The target was a gamma carbonic anhydrase family protein from Actinomycetota.

Target sequence: MPIYALGDLVPDIDSSAYIHPEAVVIGNVTIGSESSVWACAVLRGDDGVISVGNRSNVQDGAVIHTTPIYATTIGDNCTIGHLAHLEGCTIEDGALVGTASVVLHDARVQSGALVGANAVVTGGTVVPPGQWL

Starting nanobody, numbered sequentially along the chain: EVQLVESGGGLVQAGGFLRLSCELRGSTSNLRSMAWFRQAPGKEREFVAGMLGGTYYAEFVKGRFTISRDNAKSTVYLQMSSLKPEDTAIYFCARKKYPSYNVASEEYTYWGRGTQVTVSS

The two are predicted to dock like this:
């Protein structure tokens, strides 16, 4: 079973969401309807909250952590690309986070934004609609 | 589409108890980023308690109020005890679009119509 409580912190996953058997979901994580988490992805909500909205996908090998000061929030209709790393950021509805990219604390990837493959979005950065390299 | 429906308000004597309820209706299936706010006559709307994976309380109500949820009923509760006349206000249920620890009212996208709580001295 790839879904783990951490003490009283129990994942809250919509029954329509797909969690691949090789994924890992730990603690304070909420996943909305029709969302998916794929093989080798890790969502670890130990120090804070991770929230994934509806119809969003967390692709293979993505690693999502969080912080006590900045929650990690993924909106609706988002794509979190293969091997991406997110920590303490907000990914607004419809945004795309590219393969192997890194999005750090207090960053905000706005609706309509595309974070390019291998890009690094440093802490506090606001990524406007359009492409970020 | 998303609706927040409060109930449970009323008139109560000082020292009394009330339980407020907020039912989440619409397309969403969980109680992400739910909070209670209140607004007394002539005052700004202020944060009371929130549920952001854990529970958070304004300093002025800490120890007297408890926020909780029932996922099966899509309902968040505010259990109020040791009520004071100063607690008299309209109590609102609110929900954020993007969960965060910022409790400013401007961060909340969805609001109920409110339920009146009146505490007599």
């Amino acid at each position: 079973m790839p879904i783990y409580a951490l003490g009283d912190l129990v994942p809250d996953i919509d029954s329509s969401a797909y969690i691949h058997p090789e994924a890992v979901v730990i603690g304070n994580v909420t996943i909305g309807s029709e969302s998916s988490v794929w093989a080798c992805a890790v969502l670890r909500g130990d120090d804070g909250v991770i929230s994934v909205g509806n119809r969003s996908n967390v692709q293979d090998g993505a690693v999502i952590h969080t912080t006590p000061i900045y929650a990690t929030t993924i909106g609706d209709n988002c794509t979190i690309g293969h091997l991406a790393h997110l920590e303490g950021c907000t990914i607004e509805d419809g945004a795309l986070v590219g393969t192997a990219s890194v999005v750090l604390h207090d960053a905000r990837v706005q609706s309509g934004a595309l974070v390019g493959a291998n890009a690094v979005v440093t802490g506090g950065t606001v990524v406007p609609p359009g492409q970020w390299l | 589409e998303v609706q927040l429906v409060e109930s449970g308000g009323g008139l109560v004597q000082a020292g009394g108890f009330l339980r407020l309820s907020c039912e989440l209706r619409g397309s969403t299936s969980n109680l992400r980023s739910m909070a209670w706010f209140r607004q007394a006559p002539g005052k700004e709307r202020e944060f009371v308690a929130g549920m952001l994976g854990g529970t958070y309380y304004a300093e002025f109500v800490k120890g007297r109020f408890t926020i909780s949820r029932d996922n099966a009923k899509s309902t968040v509760y505010l259990q109020m005890s040791s009520l004071k006349p100063e607690d008299t206000a309209i109590y609102f249920c609110a929900r954020k679009k993007y969960p965060s620890y910022n409790v400013a009212s401007e961060e909340y996208t969805y609001w109920g119509r409110g339920t009146q709580v009146t505490v007599s001295s």

The structures were computed, and every binding outcome was inferred from them rather than measured.

The first variant carried Y101G in CDR3 of the starting binder, which had no reliable pose from which to read contacts. Adding this swap was predicted to weaken binding. The variant could not be placed either, so no contact explained the cost of losing the ring.

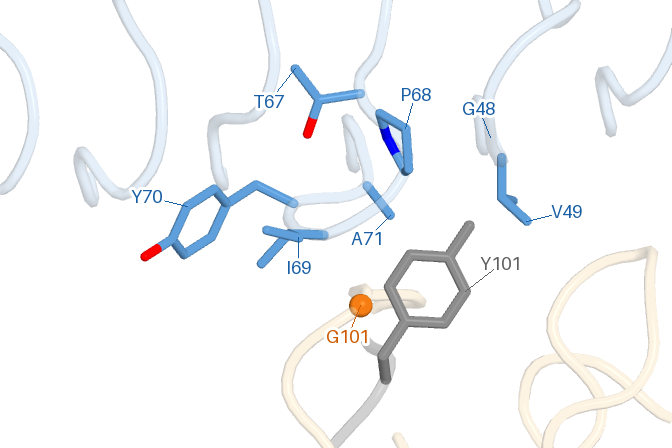
Y101G near target Val49, Ile69 and Ala71, with the old side chain gray, the new residue orange and the target's residues blue. Dashes in these pictures mark polar contacts in a single prediction; the description keeps to bonds found in a majority of the models.

N30E in CDR1 and Y98N in CDR3 replaced residues whose partners were likewise unknown. The computed takeaway was that binding deteriorated. Again no dependable pose emerged, and the starting design remained the parent sequence.

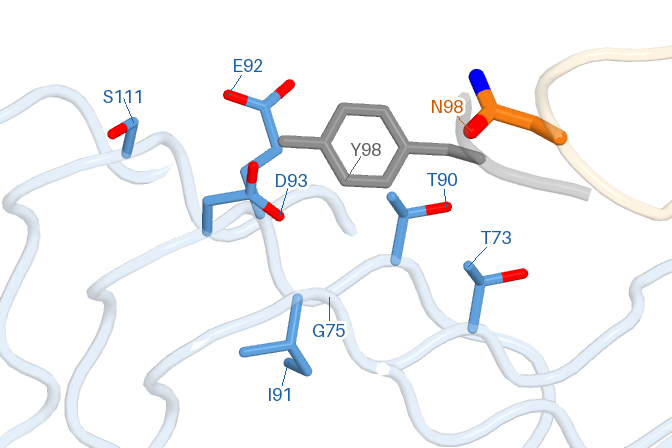
Y98N near target Thr73, Thr90, Glu92 and Asp93.

N30K and R32I changed two CDR1 residues that had no assignable contacts. Together they probably improved binding greatly, according to the prediction, and the variant became the parent sequence. In the pose that emerged, binder Lys30 formed a salt bridge with target Asp12 and lay against Asp14 and Thr30, while binder Ile32 also met that threonine. Moving the positive charge plausibly suited this acidic patch, although neither swap was tested alone.

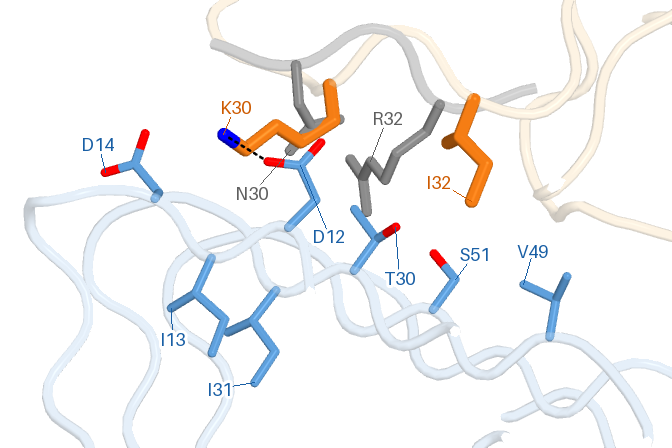
N30K and R32I near target Asp12, Asp14 and Thr30.

Y98D and Y101L replaced two binder tyrosines. Tyr98 had rested on target Thr73, Thr90, Glu92 and Asp93, hydrogen-bonding to the side chain and backbone of Asp93. Tyr101 had touched target Ile69 and Ala71 and hydrogen-bonded to the Val49 backbone. With these swaps, the modelled association seemed to deteriorate sharply. No reliable pose survived, perhaps because both rings were gone and a carboxylate had been introduced beside acidic residues.

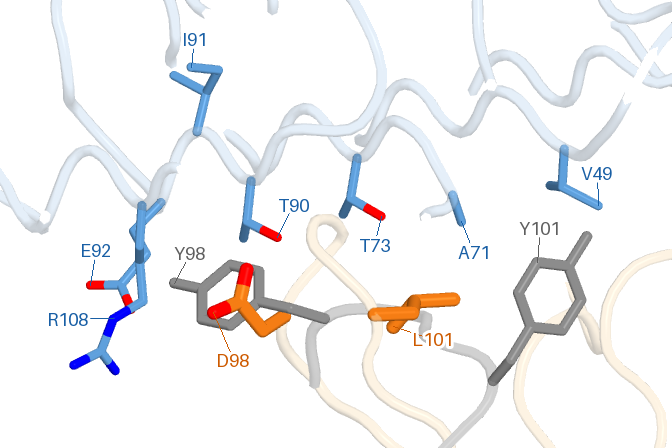
Y98D and Y101L laid onto the parent pose near target Val49, Ala71, Thr73 and Glu92.

T28R replaced a CDR1 threonine hydrogen-bonded to target Asn54, and S100N a CDR3 serine with no lasting partner. In silico, the pair raised affinity, and both swaps were carried forward. Binder Arg28 formed a salt bridge with target Asp14, hydrogen-bonded to Ser15, leaned on Ser33 and held Asn54 through a backbone hydrogen bond. Binder Asn100 found no steady contact, making the arginine the likelier, though unproven, contributor.

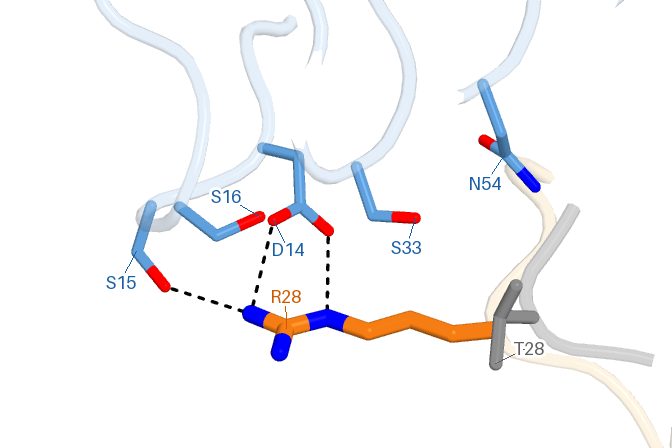
T28R near target Asp14, Ser15, Ser33 and Asn54.

P99M changed a CDR3 proline that sat against target Thr73 and made a backbone hydrogen bond to it. Adding the swap was expected to tighten binding, and it joined the parent sequence. Met99 kept both interactions and reached target Val49, suggesting that a longer nonpolar side chain fitted better. Elsewhere, binder Gly53 gained a backbone hydrogen bond to target Asn28, binder Tyr101 settled against target Val49 and Pro68, and binder Leu52 let go of that valine.

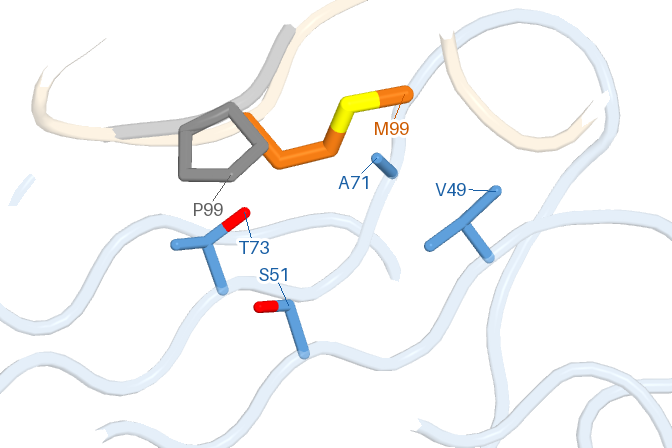
P99M near target Val49 and Thr73.

K97L and Y98F altered two binder partners of target Asp93, the salt-bridging Lys97 and the hydrogen-bonding Tyr98. The takeaway was a steep decline in predicted binding. The variant had no trustworthy pose. Removing both the charge and the hydroxyl probably left the aspartate without suitable polar partners.

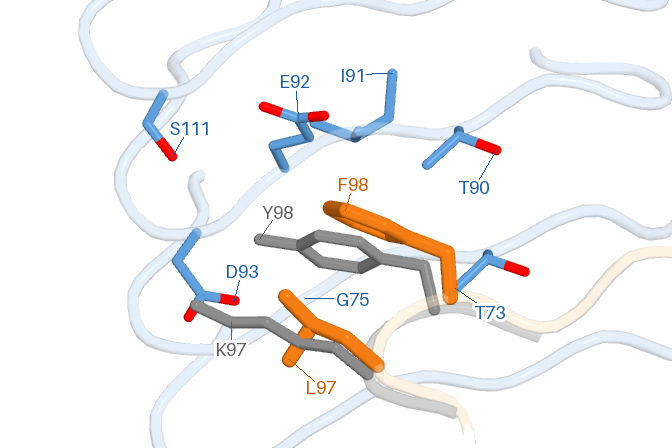
K97L and Y98F laid onto the parent pose near target Thr90, Glu92 and Asp93.

K30R changed the lysine paired with target Asp12, while Y101Q replaced the ring lying across target Val49 and Pro68 through Ala71. By computation, the pair probably impaired binding severely. The binder could no longer be placed with confidence. Arginine preserved the charge, so its different shape, the missing ring, or both may have been responsible.

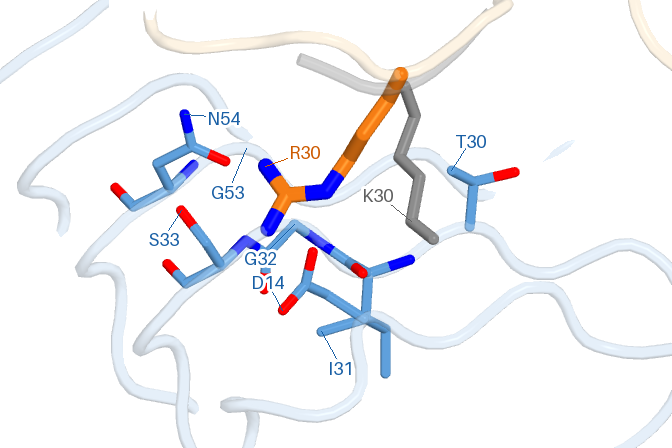
K30R laid onto the parent pose near target Asp14 and Thr30.

R28S and Y101S shortened the arginine bridging to target Asp14 and the tyrosine beside target Val49. With both swaps, the predicted association appeared much poorer. No settled pose remained, presumably because serine offered neither the charge of one residue nor the broad surface of the other.

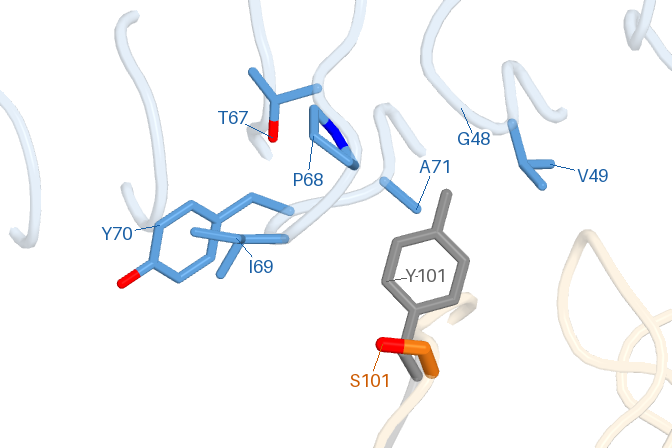
Y101S laid onto the parent pose near target Val49, Pro68 and Ile69.

I32Q changed the isoleucine resting on target Thr30, and Y98F took the hydroxyl from the tyrosine bonded to target Asp93. Computed affinity fell a long way. Binder Gln32 still touched the threonine, and Phe98 kept the ring's neighbours and added target Gly75. However, the hydrogen bonds to Asp93 vanished, and binder Tyr101 lost target Pro68. Packing apparently could not replace those bonds, though the more polar glutamine may have shared the blame.

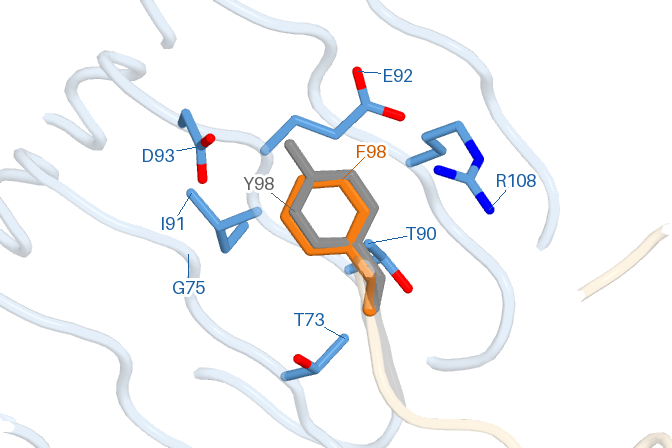
Y98F near target Thr73, Gly75, Thr90 and Asp93.

Y101F removed only the hydroxyl from the tyrosine that hydrogen-bonded to the target's Val49 backbone and covered the adjacent loop. This swap was predicted to make binding far weaker. No reliable pose was found even though the ring remained, which suggested that the hydroxyl anchored this part of CDR3.

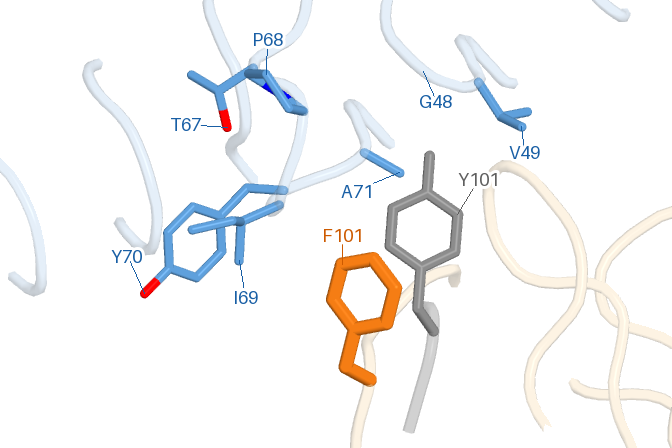
Y101F near target Val49 and Pro68 through Ala71.

K30N and M99P restored two starting residues, replacing the lysine paired with target Asp12 and the methionine against target Val49 and Thr73. The modelled takeaway was that binding deteriorated greatly. Binder Asn30 retained only target Thr30, and Pro99 only target Thr73. Binder Leu52 returned to target Val49, but the hydrogen bonds from binder Arg28 to target Ser15 and from binder Gly53 to target Asn28 disappeared. The lost salt bridge and methionine packing may both have mattered.

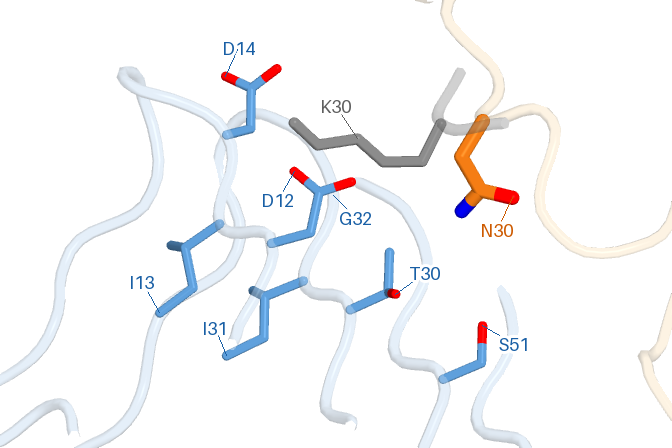
K30N near target Asp12, Asp14 and Thr30.

S29H replaced a serine that only grazed target Asn54, and K30F the lysine beside target Asp12 and Asp14. In the prediction, these swaps probably did severe harm to binding. The pose became uncertain. A phenyl ring seemed a poor partner for carboxylates, although the histidine's effect could not be separated.

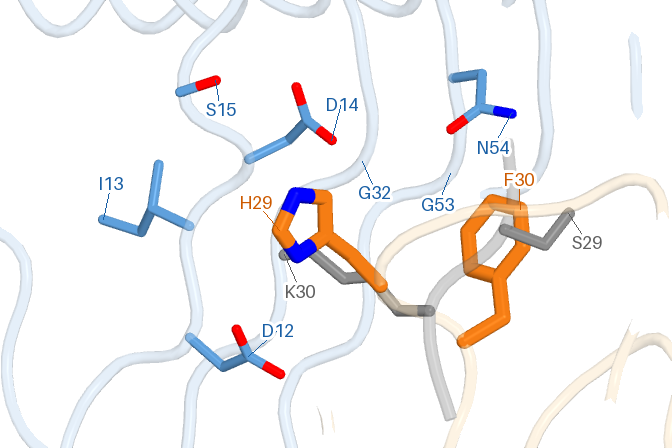
S29H and K30F laid onto the parent pose near target Asp12, Asp14 and Asn54.

L31A trimmed a leucine with no persistent target contact, and K97R changed the lysine bridging to target Asp93. With this pair, the computed association seemed to weaken. Binder Ala31 remained unengaged, Arg97 kept the bridge, and binder Arg69 gained another with target Asp12. The contacts therefore did not explain the decline.

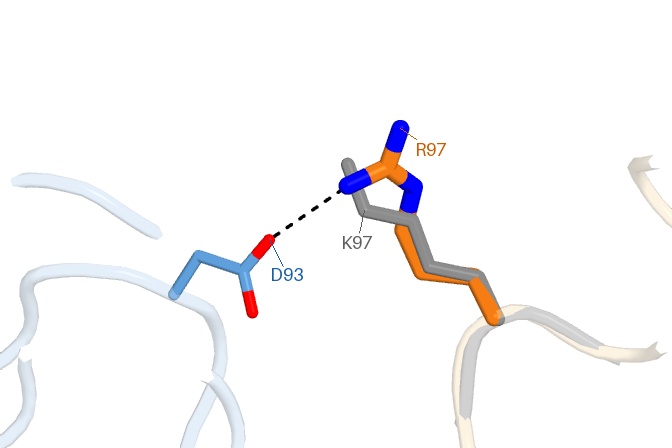
K97R beside target Asp93.

K30S shortened the lysine that lay against target Asp12, Asp14 and Thr30. In silico, it lowered affinity substantially. The binder shifted, leaving Ser30 against target Val49 with no salt bridge. This single swap suggested that the lysine's reach and charge had helped hold CDR1 at the acidic patch.

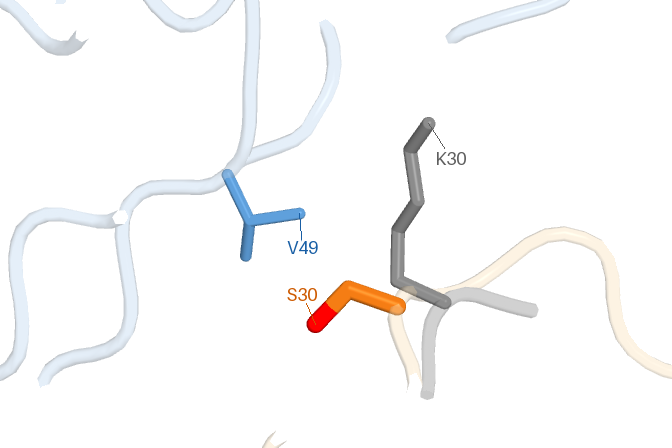
K30S near target Val49, with the parent binder laid onto the variant's pose.

The best design was the parent sequence carrying T28R, N30K, R32I, P99M and S100N. It had a confidently modelled interface and was predicted to bind far better than the start.

Final sequence: EVQLVESGGGLVQAGGFLRLSCELRGSRSKLISMAWFRQAPGKEREFVAGMLGGTYYAEFVKGRFTISRDNAKSTVYLQMSSLKPEDTAIYFCARKKYMNYNVASEEYTYWGRGTQVTVSS

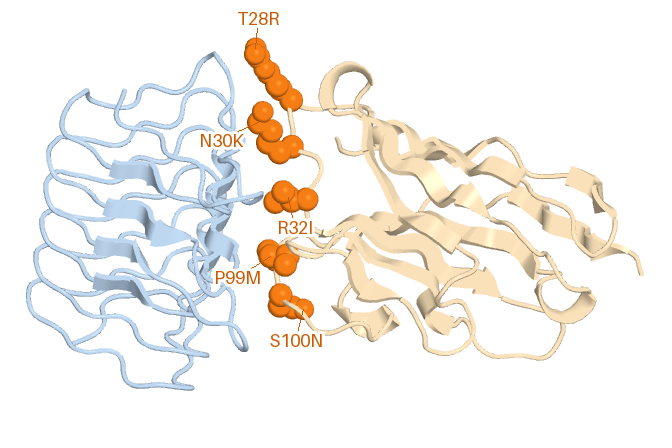
The whole final complex, with the target pale blue, the binder pale orange and the side chains that differ from the start as orange spheres.

The predictions favored long, positive binder side chains opposite the target's aspartates: Arg28 at Asp14, Lys30 at Asp12 and Lys97 at Asp93. They favored nonpolar packing from binder Met99 on target Val49 and Thr73 and, less certainly, from binder Ile32 on target Thr30. They also favored tyrosines at binder positions 98 and 101, which combined ring packing with hydrogen bonds to target Asp93 and the Val49 backbone, respectively. The changes to avoid were shortening or neutralizing binder Lys30 and removing either tyrosine's hydroxyl, with the most direct evidence coming from the single swaps at Lys30 and Tyr101.